# A helical minibinder against a Macrococcus DUF7878 protein

The starting design was a helical minibinder of 77 residues, modelled against a DUF7878 domain-containing protein from Macrococcus.

Target sequence: MLNFDFHLVESPMDQLSDEERSKPGNFMALDANLKIKYNNTIYFDEDIAIIEFWLQLNDWLNKRDYESFHYYTIEVEDEYNPLISISPKDECYQITSPFLESEITLIDYKAGIDKKLLQLRDNMRVVIEQYIQKDISIYEVNTIEKIIKKIIEAD

Starting binder: MLEEYEELRRILRERIDDPDFVDFIVEYFAERSERYGVEIPPDLARAALEALRREGLVDPAEIFLALMALFFELRRR

Predicted starting complex, target first:
């Protein structure tokens, strides 16, 4: 049974006031440790830029513009991107990552995984917003990405 | 290297009233440009931020997210 756990990484920002934490220069650097477990065995255990991750996950869960979720991060080399992929396979989702051993297949039923991903998204949002005292759901990530792709194509 | 990012700093100061956040953004991309061998051309950054402005996306965090998306697309080239 696949499970997702996270916690914020200790940070110098832990000493800042609520006002200071709400500044983008502080909160955009916020890291969390993400664990992906199967039957209590940890198969993925990496630090992620939690706001970058949450925004991409939230966009996918709300819009489902594409069938697979691919988390791309600026923080790793291109060969390690996407860092996490969640792709449909029959009635299941399969999770892949460059950090998984090639023999390991993380797969579980879509309905169960969808519920757990919604819970992860909601729990991350609560933790992030309590830490930074700011609503992060207002950012138009998909619109921004479309604008940037047009700029690149015209270049 | 720092001269190239001084133009980015100027572009960002036109749109972001928070000088500490402008410094953060410039340093963020300067480090990653050296690490990955990719630079954000100032003309491209300016075009991106103007396109965001036309869509009403003027929040400093949205500007930063746009530059991250731009940097990622440039790396994929």
């Amino acid at each position: 049974m696949l499970n997702f756990d996270f916690h914020l990484v200790e940070s110098p920002m832990d000493q800042l006031s609520d006002e200071e934490r709400s500044k983008p220069g502080n909160f955009m650097a916020l890291d969390a440790n993400l664990k992906i477990k199967y039957n209590n065995t940890i198969y993925f255990d990496e630090d992620i830029a939690i706001i970058e991750f949450w925004l991409q996950l939230n966009d996918w869960l709300n819009k489902r513009d594409y069938e697979s979720f691919h988390y791309y991060t600026i923080e790793v080399e291109d060969e390690y991107n996407p860092l996490i992929s969640i792709s449909p396979k029959d009635e299941c989702y399969q999770i892949t990552s460059p950090f998984l051993e090639s023999e390991i297949t993380l797969i579980d039923y879509k309905a169960g995984i969808d519920k757990k991903l919604l819970q992860l998204r909601d729990n991350m949002r609560v933790v992030i917003e309590q830490y930074i005292q700011k609503d992060i759901s207002i950012y138009e990530v998909n619109t921004i990405e479309k604008i940037i792709k047009k700029i690149i194509e015209a270049d | 290297m720092l001269e190239e990012y001084e133009e980015l700093r100027r572009i960002l100061r036109e749109r972001i009233d928070d000088p500490d956040f402008v410094d953060f953004i410039v340093e963020y991309f300067a480090e990653r440009s050296e690490r990955y061998g990719v630079e954000i051309p100032p003309d491209l950054a300016r075009a991106a931020l103007e396109a965001l402005r036309r869509e009403g996306l003027v929040d400093p965090a949205e500007i930063f997210l746009a530059l991250m998306a731009l940097f990622f697309e440039l790396r994929r080239r």

The binder's second helix lay against the target's Pro24, Gly25 and the loop around Ile74. Its third and fourth helices covered a stripe of target isoleucines at 144, 147, 148 and 152, with the fourth also reaching that loop.

All structures here were computed, and every verdict on binding came from scoring those models, not from measurement. Each design was compared with the reference, meaning the best design up to that point.

## Around the Ile74 loop

Y28N+A69R was predicted to be strongly deleterious. The binder's Tyr28 had rested on target Ile74 and hydrogen-bonded to Glu75, while its Ala69 had sat against Ile148. No reliable pose emerged, so it was unclear whether the lost ring or the added bulk mattered more.

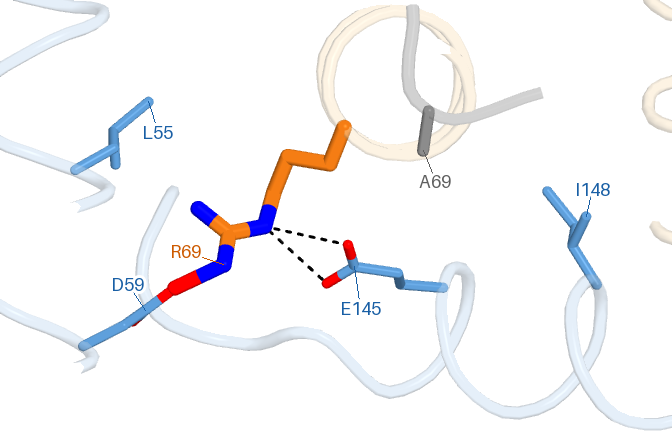
A69R near target Glu145 and Ile148, with the old side chain gray, the new one orange and target residues blue. Each close-up shows one of several predicted models, with close polar atoms joined by dashes; the text goes by what most predictions agree on, which may be fewer bonds.

With F72R, predicted affinity rose. The binder's Phe72 had simply leaned on the target's Tyr72. Arginine kept that contact, extended along target Thr73 and Ile74, and formed salt bridges with Glu52 and Glu145. A long, positive side chain apparently suited these acidic surroundings, and this design became the reference.

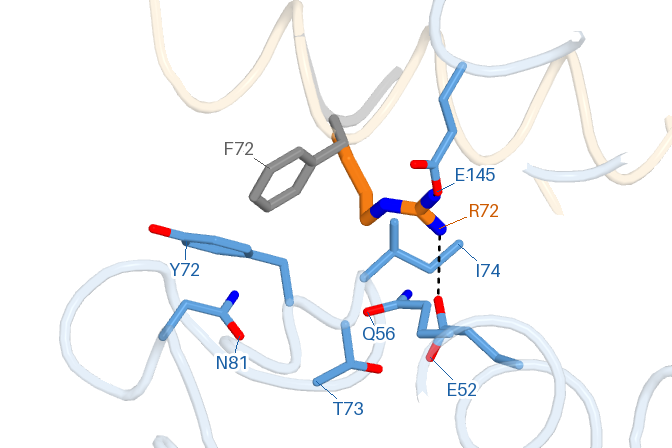
F72R among target Glu52, Tyr72, Thr73, Ile74 and Glu145.

## The third helix near Ile151

A47E+R54E was predicted to be neutral. Glutamate at binder position 47 lay against target Ile151, which alanine had only grazed. Position 54 made no lasting contact with either charge.

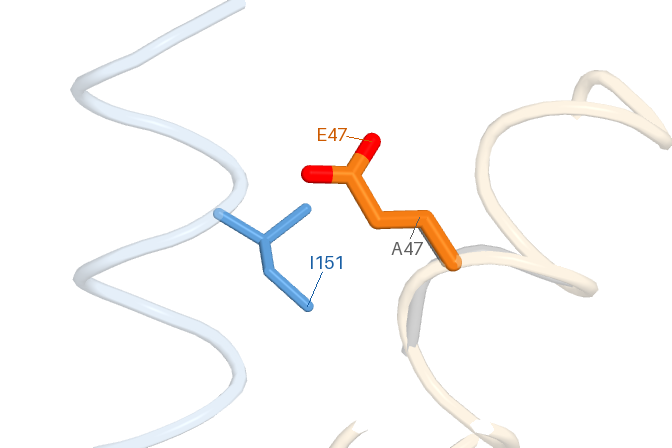
A47E beside target Ile151.

A47E alone also left predicted affinity about level. The same contact with target Ile151 appeared, but a charged side chain on a hydrophobic one probably offered little.

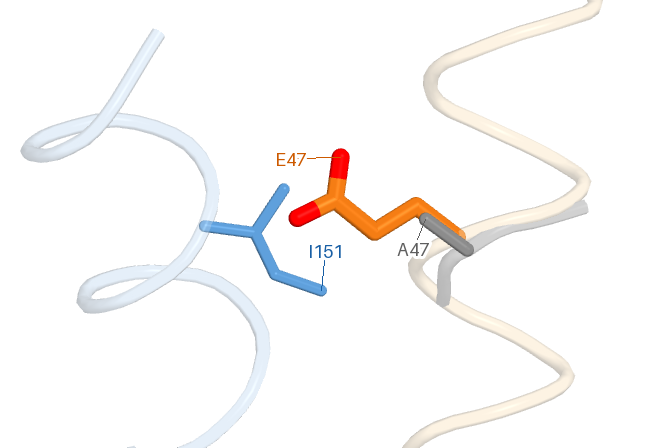
The single mutation A47E with target Ile151.

The modelled interface deteriorated with A47P+D59G. The binder's Pro47 only brushed target Ile151, and Gly59 gave up aspartate's faint contact with Tyr139. Such marginal contacts hardly explained the result, though proline may have strained the helix or glycine loosened the loop.

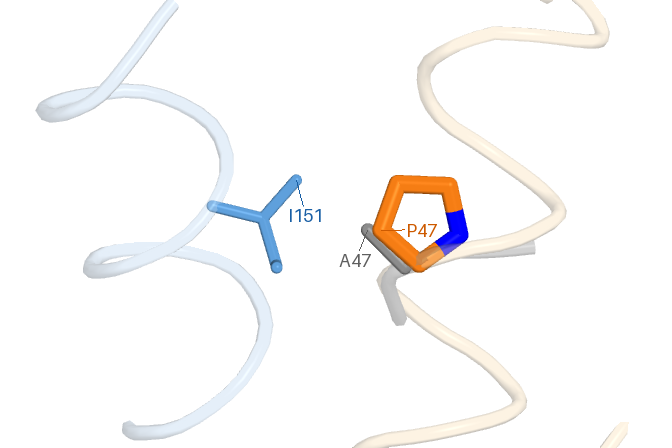
A47P next to target Ile151.

## The fourth helix and its approach

E62Y+R75E brought a large predicted loss. The binder's Tyr62 kept glutamate's contacts with target Tyr139 and Ile144 and added a hydrogen bond to the Ile138 backbone. Its Arg75 had held the backbone of target Ile74 and Val76 and paired with Asp78, whereas Glu75 met target Tyr66 in a shifted pose. Repulsion from the acidic loop was a plausible cause, although the mutations were not separated.

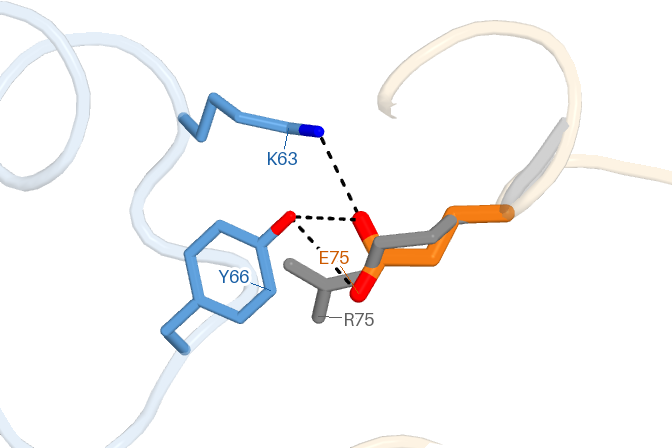
R75E near target Lys63 and Tyr66, with the old binder laid onto the new pose.

L57A+A69M was predicted to diminish binding. Shortening the binder's Leu57 removed its contacts with target Glu140 and Thr143. Met69 spread beyond target Ile148 to Ile144 and Glu145, but the binder's Arg72 lost its salt bridge to Glu52. The larger residue may have unsettled its neighbours.

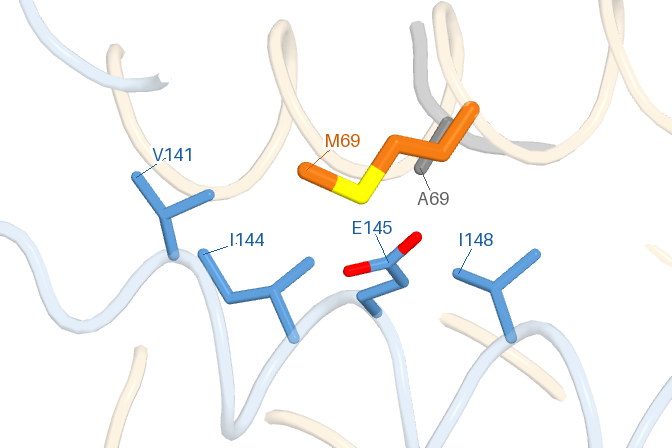
A69M against target Ile144, Glu145 and Ile148.

Predicted affinity fell with L65V. The binder's Leu65 had reached target Met28, Leu55 and Tyr139, while valine touched only Ile144. The shorter, branched side chain seemed unable to fill this hydrophobic pocket.

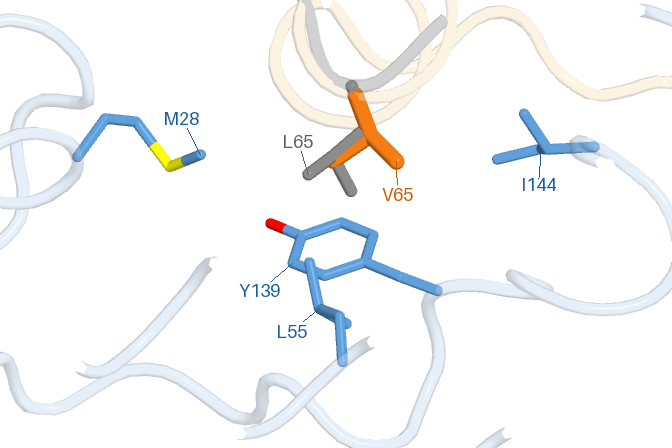
L65V with target Met28, Leu55, Tyr139 and Ile144.

R54E on its own was predicted to be neutral. Neither side chain engaged the target consistently, which probably explained why the charge reversal mattered so little.

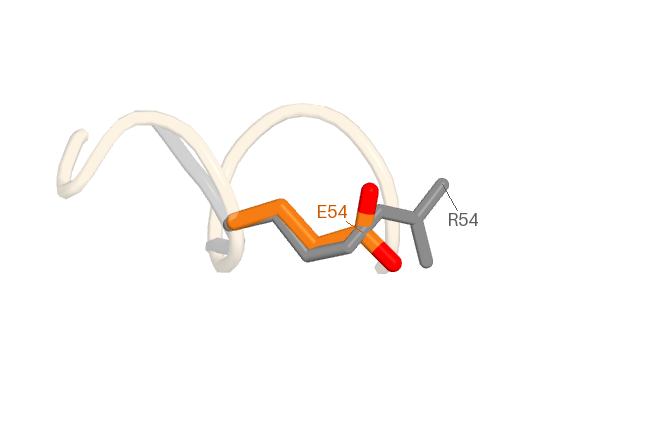
R54E, with no target residue close enough to be drawn.

L57V+M68K produced a large predicted gain. The binder's Val57 settled on target Ile144, leaving Glu140 and Thr143. Lys68 kept methionine's contact with target Ile74 and formed salt bridges to Glu52 and Glu75, while the binder's Arg72 let go of Glu52. The binder's Tyr36 also gained hydrogen bonds to the target loop's backbone.

Lysine plausibly suited a site bordered by acids, but neither mutation was tested alone. Both joined F72R in the new reference.

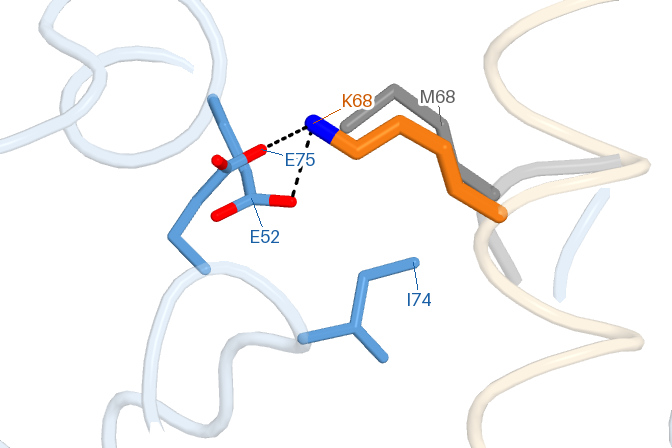
M68K with target Glu52, Ile74 and Glu75.

L70N+R72Q was predicted to diminish binding sharply. The binder's Asn70 stayed on target Ile148 but lost leucine's contact with Ile152. Gln72 kept Ile74 and hydrogen-bonded to Asp78, yet gave up target Tyr72 and the Glu145 salt bridge. Hydrophobic cover and charge pairing had been reduced together, and either could have been costly.

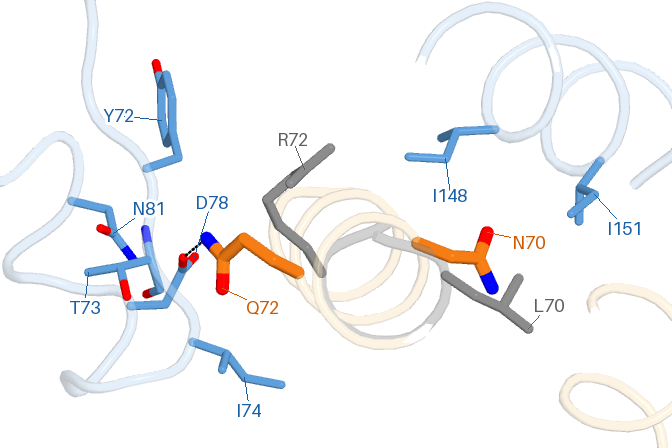
L70N+R72Q near target Tyr72, Ile74, Asp78 and Ile148.

With R35K+A66R, the modelled interface deteriorated badly. The binder's Lys35 rested on target Glu77, which arginine had scarcely touched. Its Ala66 had fitted against Ile148, whereas Arg66 reached Ile144 and the backbone of Tyr139 and Glu140. The binder's Glu62 lost its own contacts with Ile144 and Glu140, suggesting crowding.

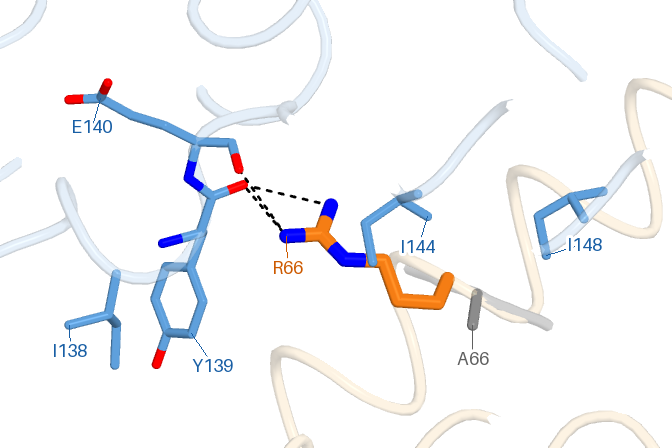
A66R among target Tyr139, Glu140, Ile144 and Ile148.

## The isoleucine stripe and the flanking contacts

L52I made no appreciable difference to predicted affinity. The binder's Ile52 kept target Ile147 but lost Ile144. Small rearrangements, including binder Ala48 meeting Ile151, may have compensated.

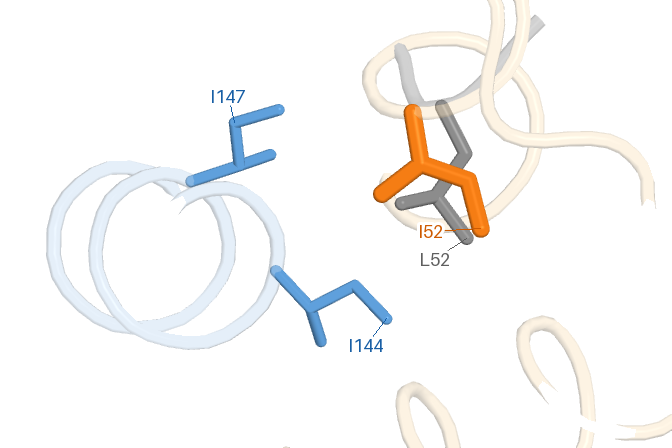
L52I beside target Ile144 and Ile147.

Predicted affinity fell steeply with A51I+R75I. The binder's Ile51 made firmer contact with target Ile151 than alanine had. Ile75, however, could make neither arginine's hydrogen bonds to the Thr73 and Val76 backbone nor its salt bridge to Asp78. As with the earlier glutamate, this pointed to a role for Arg75 without isolating it.

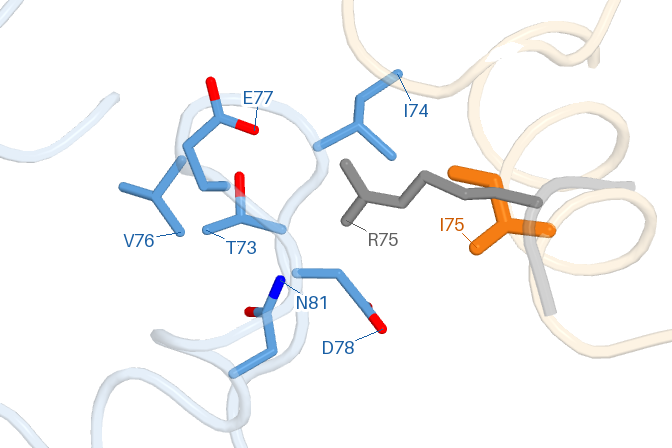
R75I facing the target loop from Thr73 to Asp78.

F21W+R77Q was predicted to be highly deleterious. The binder's Trp21 kept target Pro24 and Met28 but traded Gly25 for Phe27. Its terminal Arg77 had bonded to the Ile152 backbone and paired with Asp155, while glutamine barely reached Ile152. The bigger ring, the lost charge or both could have been responsible.

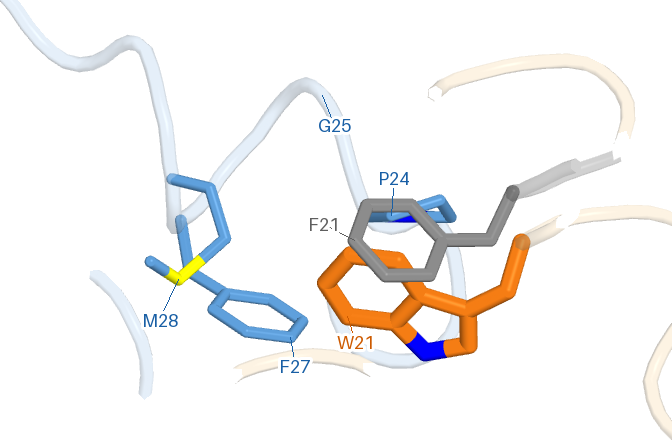
F21W with target Pro24, Gly25, Phe27 and Met28.

Y28K+Y36I gave a predicted loss. The binder's Lys28 stayed on target Ile74 and replaced tyrosine's hydrogen bond to Glu75 with a salt bridge, but its Arg32 lost that same partner. Ile36 touched only Asp78, giving up tyrosine's contacts with Val76 and Glu77 and its backbone hydrogen bonds. An added positive charge thus seemed insufficient to make up for the tyrosines.

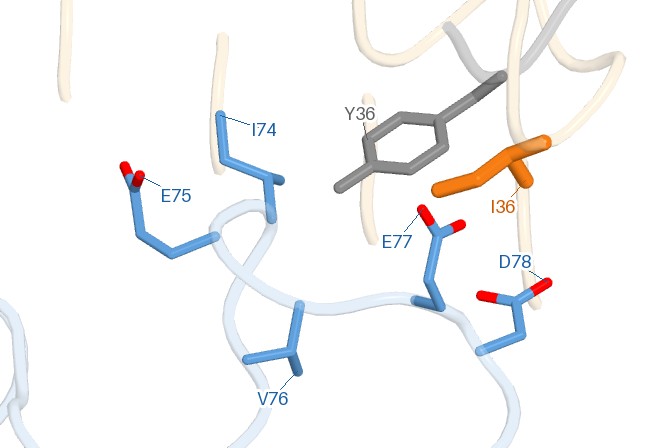
Y36I along the target loop from Ile74 to Asp78.

A48Q+A51S led to a severe predicted loss. Both binder alanines had lightly touched target Ile147 and Ile151, and Ala48 also Ile148. No dependable pose was found, so a poor fit of polar groups against this hydrophobic stripe remained only an inference.

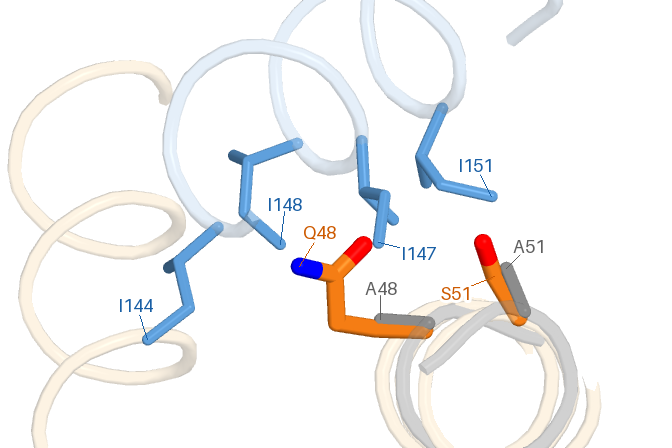
A48Q+A51S laid onto the earlier design's pose, near target Ile147, Ile148 and Ile151.

R35N+L65M was predicted to be neutral. The binder's Asn35 dropped arginine's faint contacts with target Glu75 and Glu77. Met65 retained Met28, Leu55 and Tyr139 and added Ile144. Unlike valine, methionine appeared long enough to stand in for leucine.

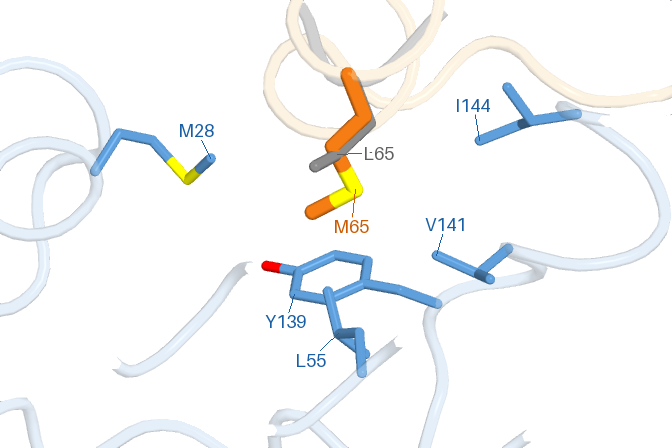
L65M among target Met28, Leu55, Tyr139 and Ile144.

## The interface as a whole

The best design carried L57V+M68K+F72R. Its interface was modelled with confidence, and its predicted gain over the start was large.

Final binder: MLEEYEELRRILRERIDDPDFVDFIVEYFAERSERYGVEIPPDLARAALEALRREGVVDPAEIFLALKALFRELRRR

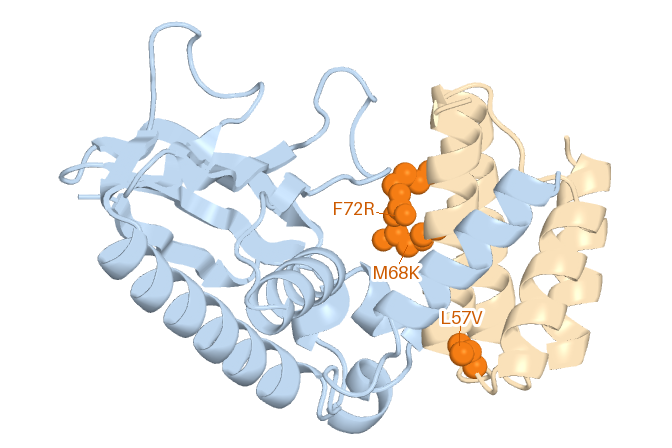
The final complex, with the target pale blue, the binder pale orange and the changed side chains as orange spheres.

The predictions favored a hydrophobic centre with positive side chains facing the target's acids. Binder position 65 needed a hydrophobic residue long enough to reach target Met28, Leu55 and Tyr139, such as leucine or methionine. Binder Leu52, Val57 and Leu70 covered the isoleucine stripe, and designs that enlarged the alanines at 48, 51, 66 or 69 all fared worse, though always in pairs of mutations.

On the polar side, the models favored binder Arg72 near target Glu145 and, together with Val57, Lys68 between Glu52 and Glu75. Paired mutations also argued for keeping binder Arg75 by Asp78, Arg77 by Asp155, Tyr28 and Tyr36 on the Ile74 loop, and Phe21 over Gly25. Binder positions 47 and 54 accepted glutamate without predicted benefit.

The changes the predictions disfavored were shortening position 65, placing bulky or polar groups against the isoleucine stripe, and removing the arginines and tyrosines that held the target's acids and backbone.